The target was the HicB-like antitoxin of toxin-antitoxin system domain-containing protein from the Microgenomates group.

Target sequence: MRNKINQILSSNLHALLWREERWYVNECIELQLASQGKTKPEALKNLEEAIELYLEDEKVVPPKGYSDIELHNLSDMHSYA

Starting nanobody, numbered sequentially along the chain: EVQLVESGGGLVQPGGSLTLSCAASGFPLRSGMSAWYRQAPGKKRELVAGIFVSGSTDYMDSVKGRFTISRDNAKNSVYLQMNSLRAEDTAVYYCATAPPFIGKNEEVWGQGTLVTVSS

Predicted structure:
């Protein structure tokens, strides 16, 4: 467990977090894994645990995190996706 | 293919107890969030209880102290223990799971199991 957590932290992975009705949802964008929680810190901790379980089950090393990430608002309803 | 099968519903008197079971196949439940929902006739489906990857739980207020959600990773199953049942708990209960992969329509639902609480 401790080695997997350190690997996750050193891989520079990124989470997007947002609120859905009752719970916070967050996704690790590099792994396309998500988890949820009652609070933002809980959702992030649950995501870290979900990643750890995935890496353990798949016996893989986390990928390098993305670089130069940007978040853009598509407020004019651009149909590109 | 991910499938969920609920069981354990039935007719019970007020104050009674039931255990609902949800057996999953096609992916390990421990890797995602699972929840029980219910829908009474003429009402919208509502969340009853959820269990997160970490095992932490959340309950709607009206069932706190009476219902307990749990997960058995070895059996790949989620349970809802319902105690002190009331007439207003009458509903079709659905098991749902969100596998860790994000996308629209990724939630998987069972077909539901009917719980009737009647004297």

Every structure and binding outcome here was computed, and none was measured.

## Candidate 1

F52H, D58Q and I102K changed three binder residues. Phe52 had rested on target Trp23, Gln36, Gly37 and Lys38, Asp58 had formed a salt bridge with target Arg22, and Ile102 had touched target Glu27 and Ala34. Grafting these mutations onto the starting design loosened its predicted grip. No reliable pose emerged, leaving the cause open. The starting design remained the template, meaning the best design so far and the basis for the next candidate.

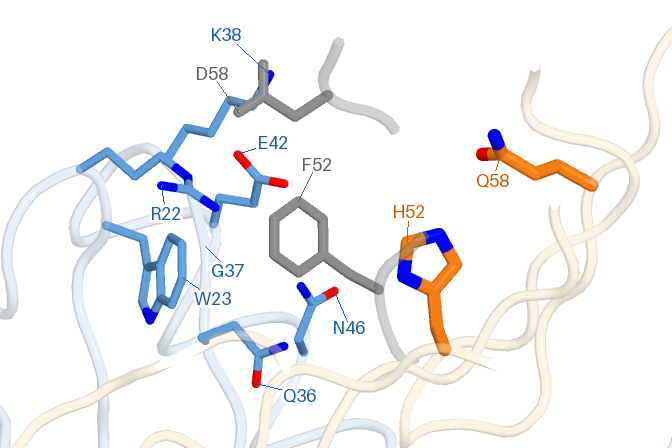
F52H and D58Q near target Arg22, Trp23 and Lys38, with old side chains gray, new ones orange and target residues blue. These views use one predicted model apiece and draw its polar contacts as dashes; only those that persist from model to model count as bonds in the text.

## Candidate 2

F52M and V53P altered CDR2, where Phe52 lay against target Trp23 and Val53 against target Glu49 and Ala50. Versus the template, this variant was predicted to be the weaker binder. Its placement was uncertain, but losing a flat ring or constraining the backbone with proline may have spoiled the fit.

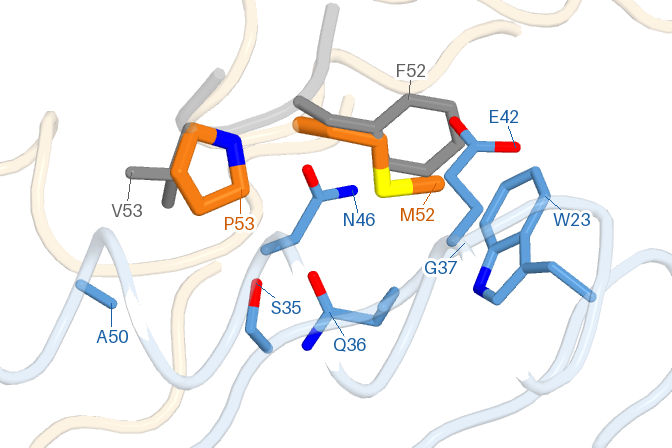
F52M and V53P near target Trp23, Gln36 and Ala50.

## Candidate 3

A98W enlarged a CDR3 alanine that only grazed target Gln36. In the modelled complex, the variant bound more favorably than the template and replaced it. Tryptophan also only grazed Gln36, but binder Ile102 gained contact with target Gln32, so the ring may have helped indirectly by shaping the loop.

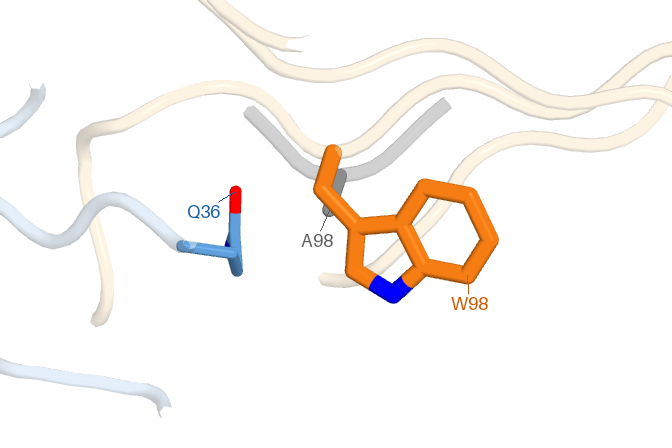
A98W beside target Gln36.

## Candidate 4

S54N, D58S and Y59S changed CDR2. Ser54 had hydrogen-bonded to target Asn46, Asp58 had engaged target Arg22 and Trp23, and Tyr59 had made a backbone hydrogen bond to that arginine. The variant was expected to bind far more weakly than the template. It could not be placed reliably, and removal of the acidic side chain was one plausible cause.

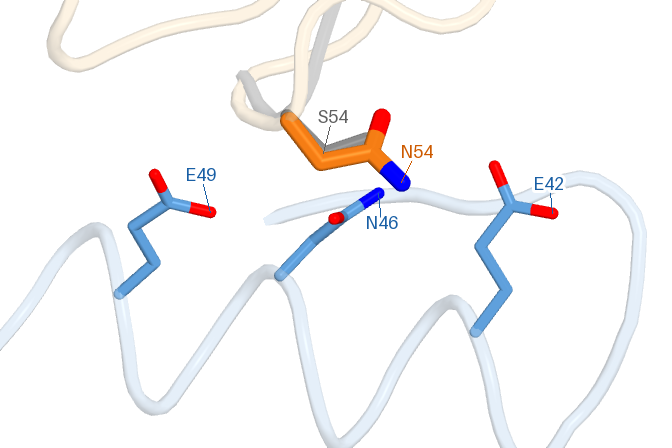
S54N near target Glu42, Asn46 and Glu49.

## Candidate 5

R30Y replaced a CDR1 arginine paired with target Asp57, while P100Q and I102L changed CDR3 residues whose backbones bonded to target Ala34 and Gln32, respectively. According to the prediction, the variant bound far worse than the template. No trustworthy pose resulted, though disturbed pairing with that target strand may have contributed.

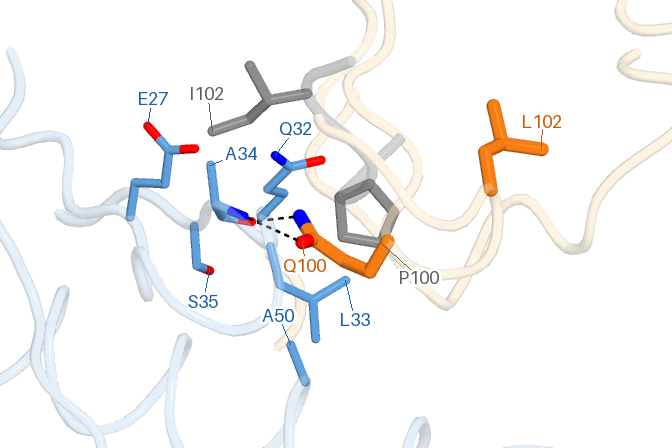
P100Q and I102L near target Gln32, Leu33 and Ala34.

## Candidate 6

M33P replaced a CDR1 methionine lying on target Trp23 and Gln36, and S56R replaced a serine hydrogen-bonded to target Glu42. All told, predicted binding was much weaker, with no dependable pose. Proline may have distorted the backbone, or arginine may have been too large for the serine's place.

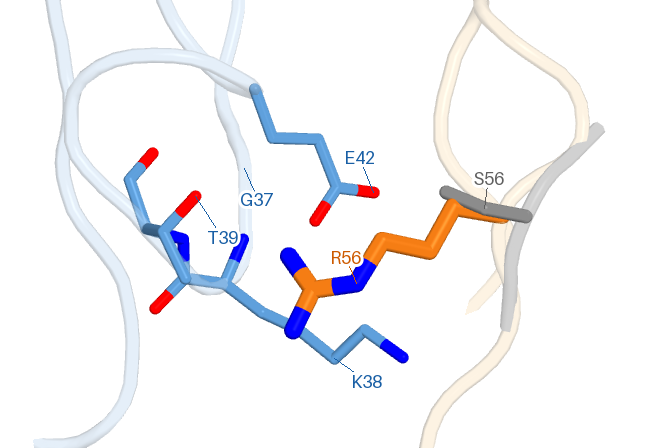
S56R, laid onto the template's pose, near target Lys38 and Glu42.

## Candidate 7

M33Q, V53K and I102L changed one nonpolar residue in each CDR, with target partners that included Trp23, Glu49 and Leu33, respectively. Introducing them greatly loosened the template's modelled grip. Lysine might have complemented the glutamate, but without a credible pose the individual effects remained unknown.

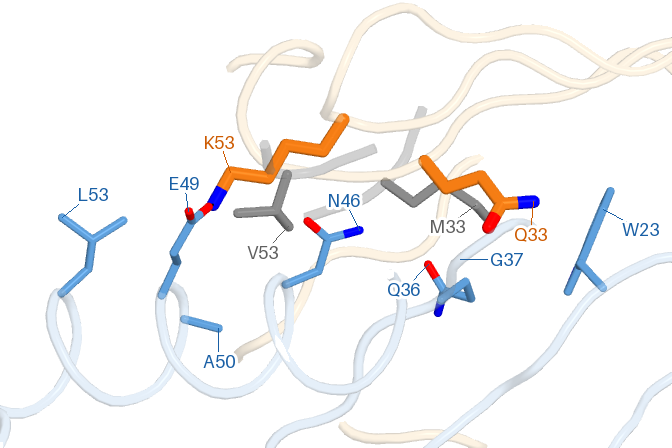
V53K and M33Q near target Trp23, Gln36 and Glu49.

## Candidate 8

S54G and S56P removed two CDR2 hydroxyls from residues hydrogen-bonded to target Asn46 and Glu42. Against the template, this variant was predicted to be the stronger binder, and both mutations were carried forward. Gly54 skimmed target Glu49, Pro56 rested on target Glu42 and Asn46, and Val53 gained contact with target Ala50. A closer fit against the helix may have outweighed the lost bonds.

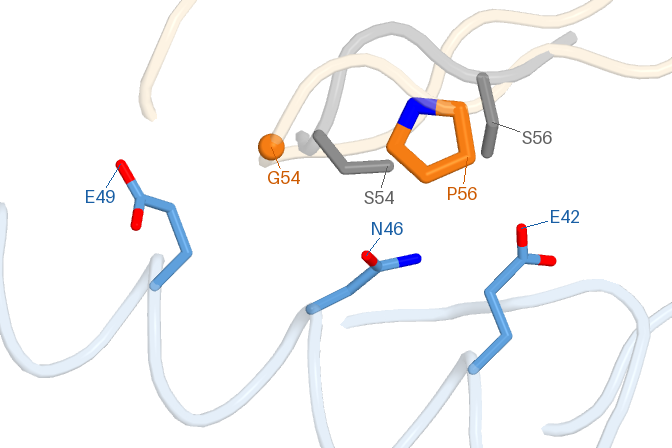
S54G and S56P near target Glu42, Asn46 and Glu49.

## Candidate 9

M33L changed the methionine on target Trp23 and Gln36, and W98G removed the ring that brushed Gln36. In the computed complex, the variant bound far less favorably than the template. The binder's new leucine kept both partners, whereas Gly98 made no lasting contact. Lost support for CDR3 would fit the A98W result, although leucine could also have contributed.

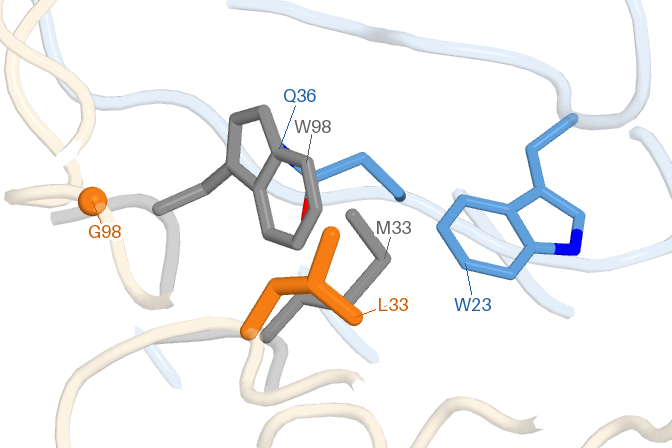
M33L and W98G near target Trp23 and Gln36.

## Candidate 10

P100M replaced the CDR3 proline that touched target Leu33 and bonded to the backbone of target Ala34. The variant was expected to bind more weakly than the template. Methionine kept both interactions and also reached target Ala50 and Tyr54, so the contacts did not explain the loss. Proline's rigidity may have mattered more than extra reach.

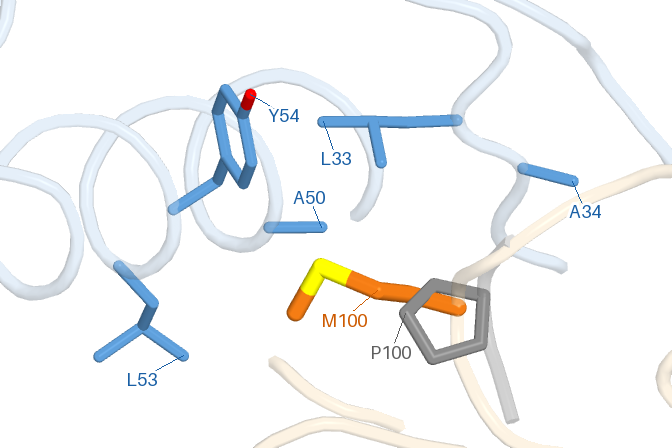
P100M near target Leu33, Ala34, Ala50 and Tyr54.

## Candidate 11

G50M added a side chain to a CDR2 glycine in faint contact with target Trp23. The prediction had it binding much worse than the template. Met50 settled against Trp23, but binder framework residue Leu47 lost that contact, and binder Pro56 left target Glu42. The added bulk probably displaced neighboring interactions.

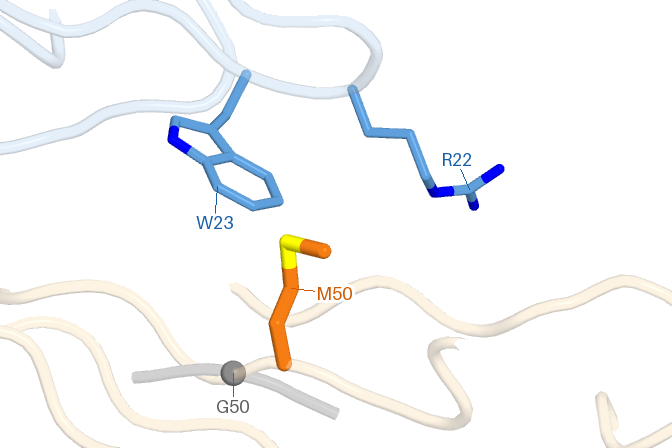
G50M beside target Arg22 and Trp23.

## Candidate 12

G50Y put an aromatic ring at the same site beside target Trp23. Overall, computed binding was far weaker. Tyr50 met Trp23, again at the expense of binder Leu47. Binder Asp58 switched its salt bridge from target Arg22 to Lys38, and binder Thr57 lost its backbone bond to that lysine. Both substitutions suggested that glycine left room the target's tryptophan needed.

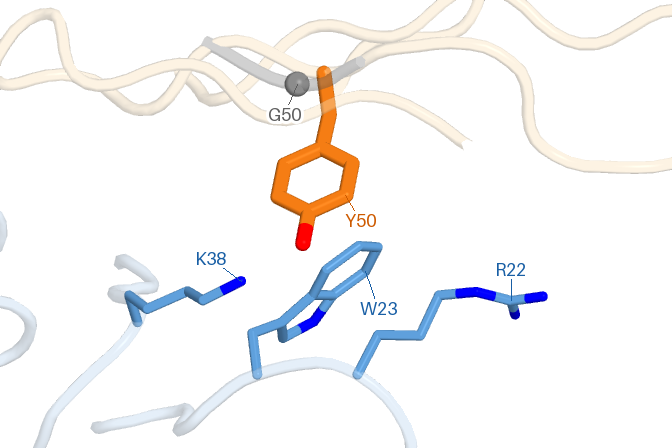
G50Y beside target Arg22, Trp23 and Lys38.

## Candidate 13

F52W enlarged the ring lying on target Trp23, P100G replaced the proline on target Leu33, and F101R replaced a phenylalanine touching target Leu33 and Tyr54. Together they sharply loosened the template's predicted grip, and no convincing pose remained. Crowding, a floppier CDR3 and a charge beside nonpolar residues were all possible causes.

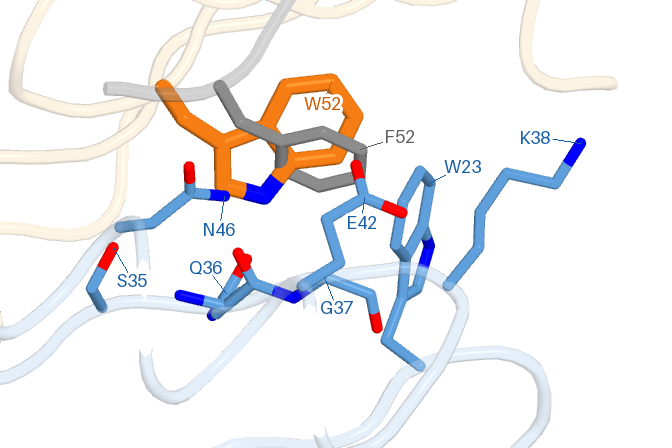
F52W near target Trp23, Gln36, Gly37 and Lys38.

## Candidate 14

P28T changed a CDR1 residue without lasting target contact, P56S replaced the proline on target Glu42 and Asn46, and F101W enlarged the ring on target Leu33 and Tyr54. Versus the template, this was the stronger predicted binder, and it became the new template.

Thr28 still made no stable contact, Ser56 hydrogen-bonded to target Glu42, and Trp101 only brushed target Gln32 and Leu33. Binder Arg30 gained a salt bridge to target Glu49, and binder Val53 and Gly54 engaged target Asn46, although some packing on target Ala50 and Ala34 was lost. The gain may have come from these shifts along the helix, but no single mutation could be credited.

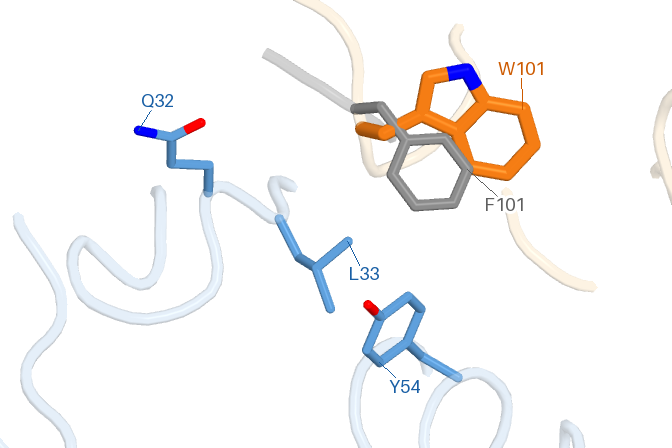
F101W near target Gln32, Leu33 and Tyr54.

## Candidate 15

V53T exchanged a methyl group for a hydroxyl in the valine touching target Asn46 and Glu49. In the modelled complex, the variant bound less favorably than the template. Thr53 hydrogen-bonded to target Ser35 and touched Glu49 and Ala50, but binder Arg30 lost its bridge to Glu49. The new bond apparently did not repay that loss or the cost of taking a hydroxyl out of water.

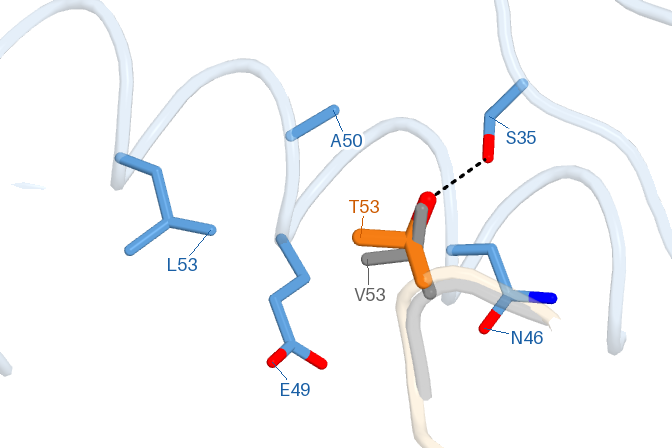
V53T near target Ser35, Glu49 and Ala50.

## Candidate 16

D58G removed the aspartate that paired with target Arg22, hydrogen-bonded to Trp23 and lay against Lys38. The variant was expected to bind much more weakly than the template. No reliable pose survived this single change, suggesting that the carboxylate anchored CDR2 to this basic patch.

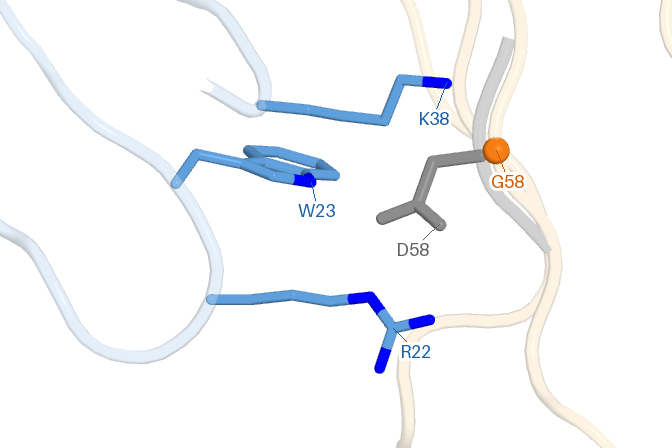
D58G, laid onto the template's pose, near target Arg22, Trp23 and Lys38.

## Candidate 17

Y59I replaced the tyrosine that made a backbone hydrogen bond to target Arg22. According to the prediction, the variant bound about as well as the template, which was retained. Ile59 only grazed Arg22, while binder Met60 gained contact with it and binder Leu47 lost contact. The tyrosine ring therefore seemed dispensable.

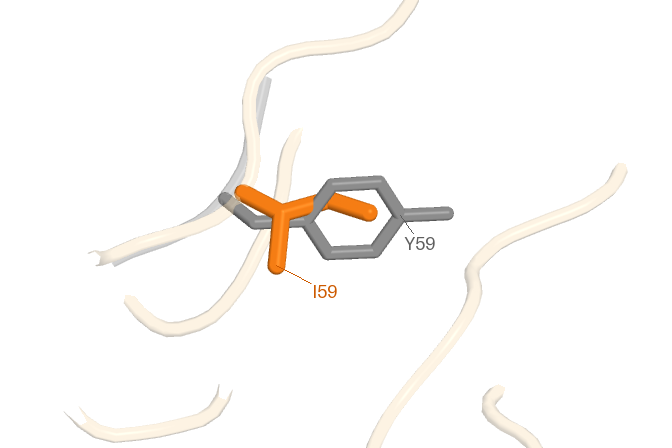
Y59I, with no target residue near enough to be drawn.

## Candidate 18

R30K changed the arginine that bridged to target Glu49 and touched target Leu53, while F52N removed the ring covering target Trp23 and Gln36 through Lys38. All told, the variant was predicted to bind far more weakly. Its pose was unresolved, but since lysine preserved the charge, the lost aromatic surface was the likelier cause.

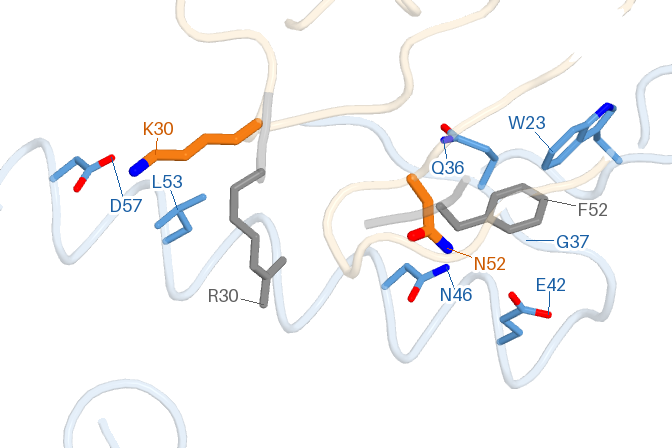
F52N and R30K near target Trp23, Gln36, Leu53 and Asp57.

## Candidate 19

M33Q put a polar group in place of the methionine on target Trp23 and Gln36, and G54S changed the glycine with a backbone bond to target Asn46. Grafting them onto the template loosened its computed grip. Gln33 kept both partners and Ser54 hydrogen-bonded to Asn46, but binder Leu47 and Val53 lost contact with target Arg22 and Asn46, respectively. Either mutation may have unsettled the surrounding packing.

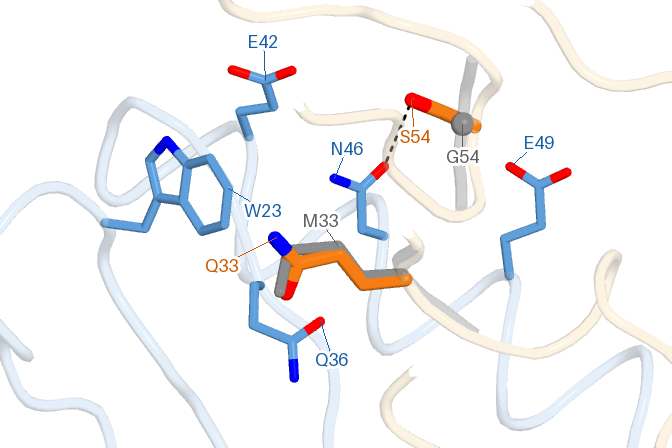
M33Q and G54S near target Trp23, Gln36 and Asn46.

## What the predictions favored

Candidate 14 was the best design overall, differing from the start by P28T, S54G, A98W and F101W. Its predicted binding was far better than that of the starting design, with moderate confidence in the modelled interface.

Final sequence: EVQLVESGGGLVQPGGSLTLSCAASGFTLRSGMSAWYRQAPGKKRELVAGIFVGGSTDYMDSVKGRFTISRDNAKNSVYLQMNSLRAEDTAVYYCATWPPWIGKNEEVWGQGTLVTVSS

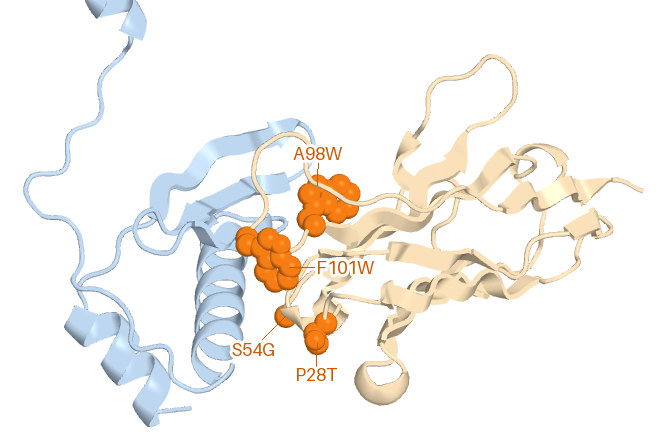
The final complex, with the target pale blue, the binder pale orange and side chains that differ from the start as orange spheres.

Around target Arg22, Trp23 and Lys38, the predictions favored a binder with acidic Asp58 and nonpolar packing from Met33, Leu47 and Phe52, with Gly50 leaving room. Met33 and Phe52 were only changed alongside other residues, and Leu47 never, so their requirements were less certain.

Along the target helix, the favored binder offered nonpolar Val53, small Gly54 and positive Arg30 opposite target Glu49, while both serine and proline at position 56 appeared in improved designs. In CDR3, the predictions favored rigid Pro100 against the target strand and bulky Trp98, probably as loop support.

The binder changes to avoid were bulk at position 50, loss of the acid at 58, a polar group at 53 and a flexible replacement at 100. Extra contacts did not ensure better predicted binding, especially when they displaced existing ones.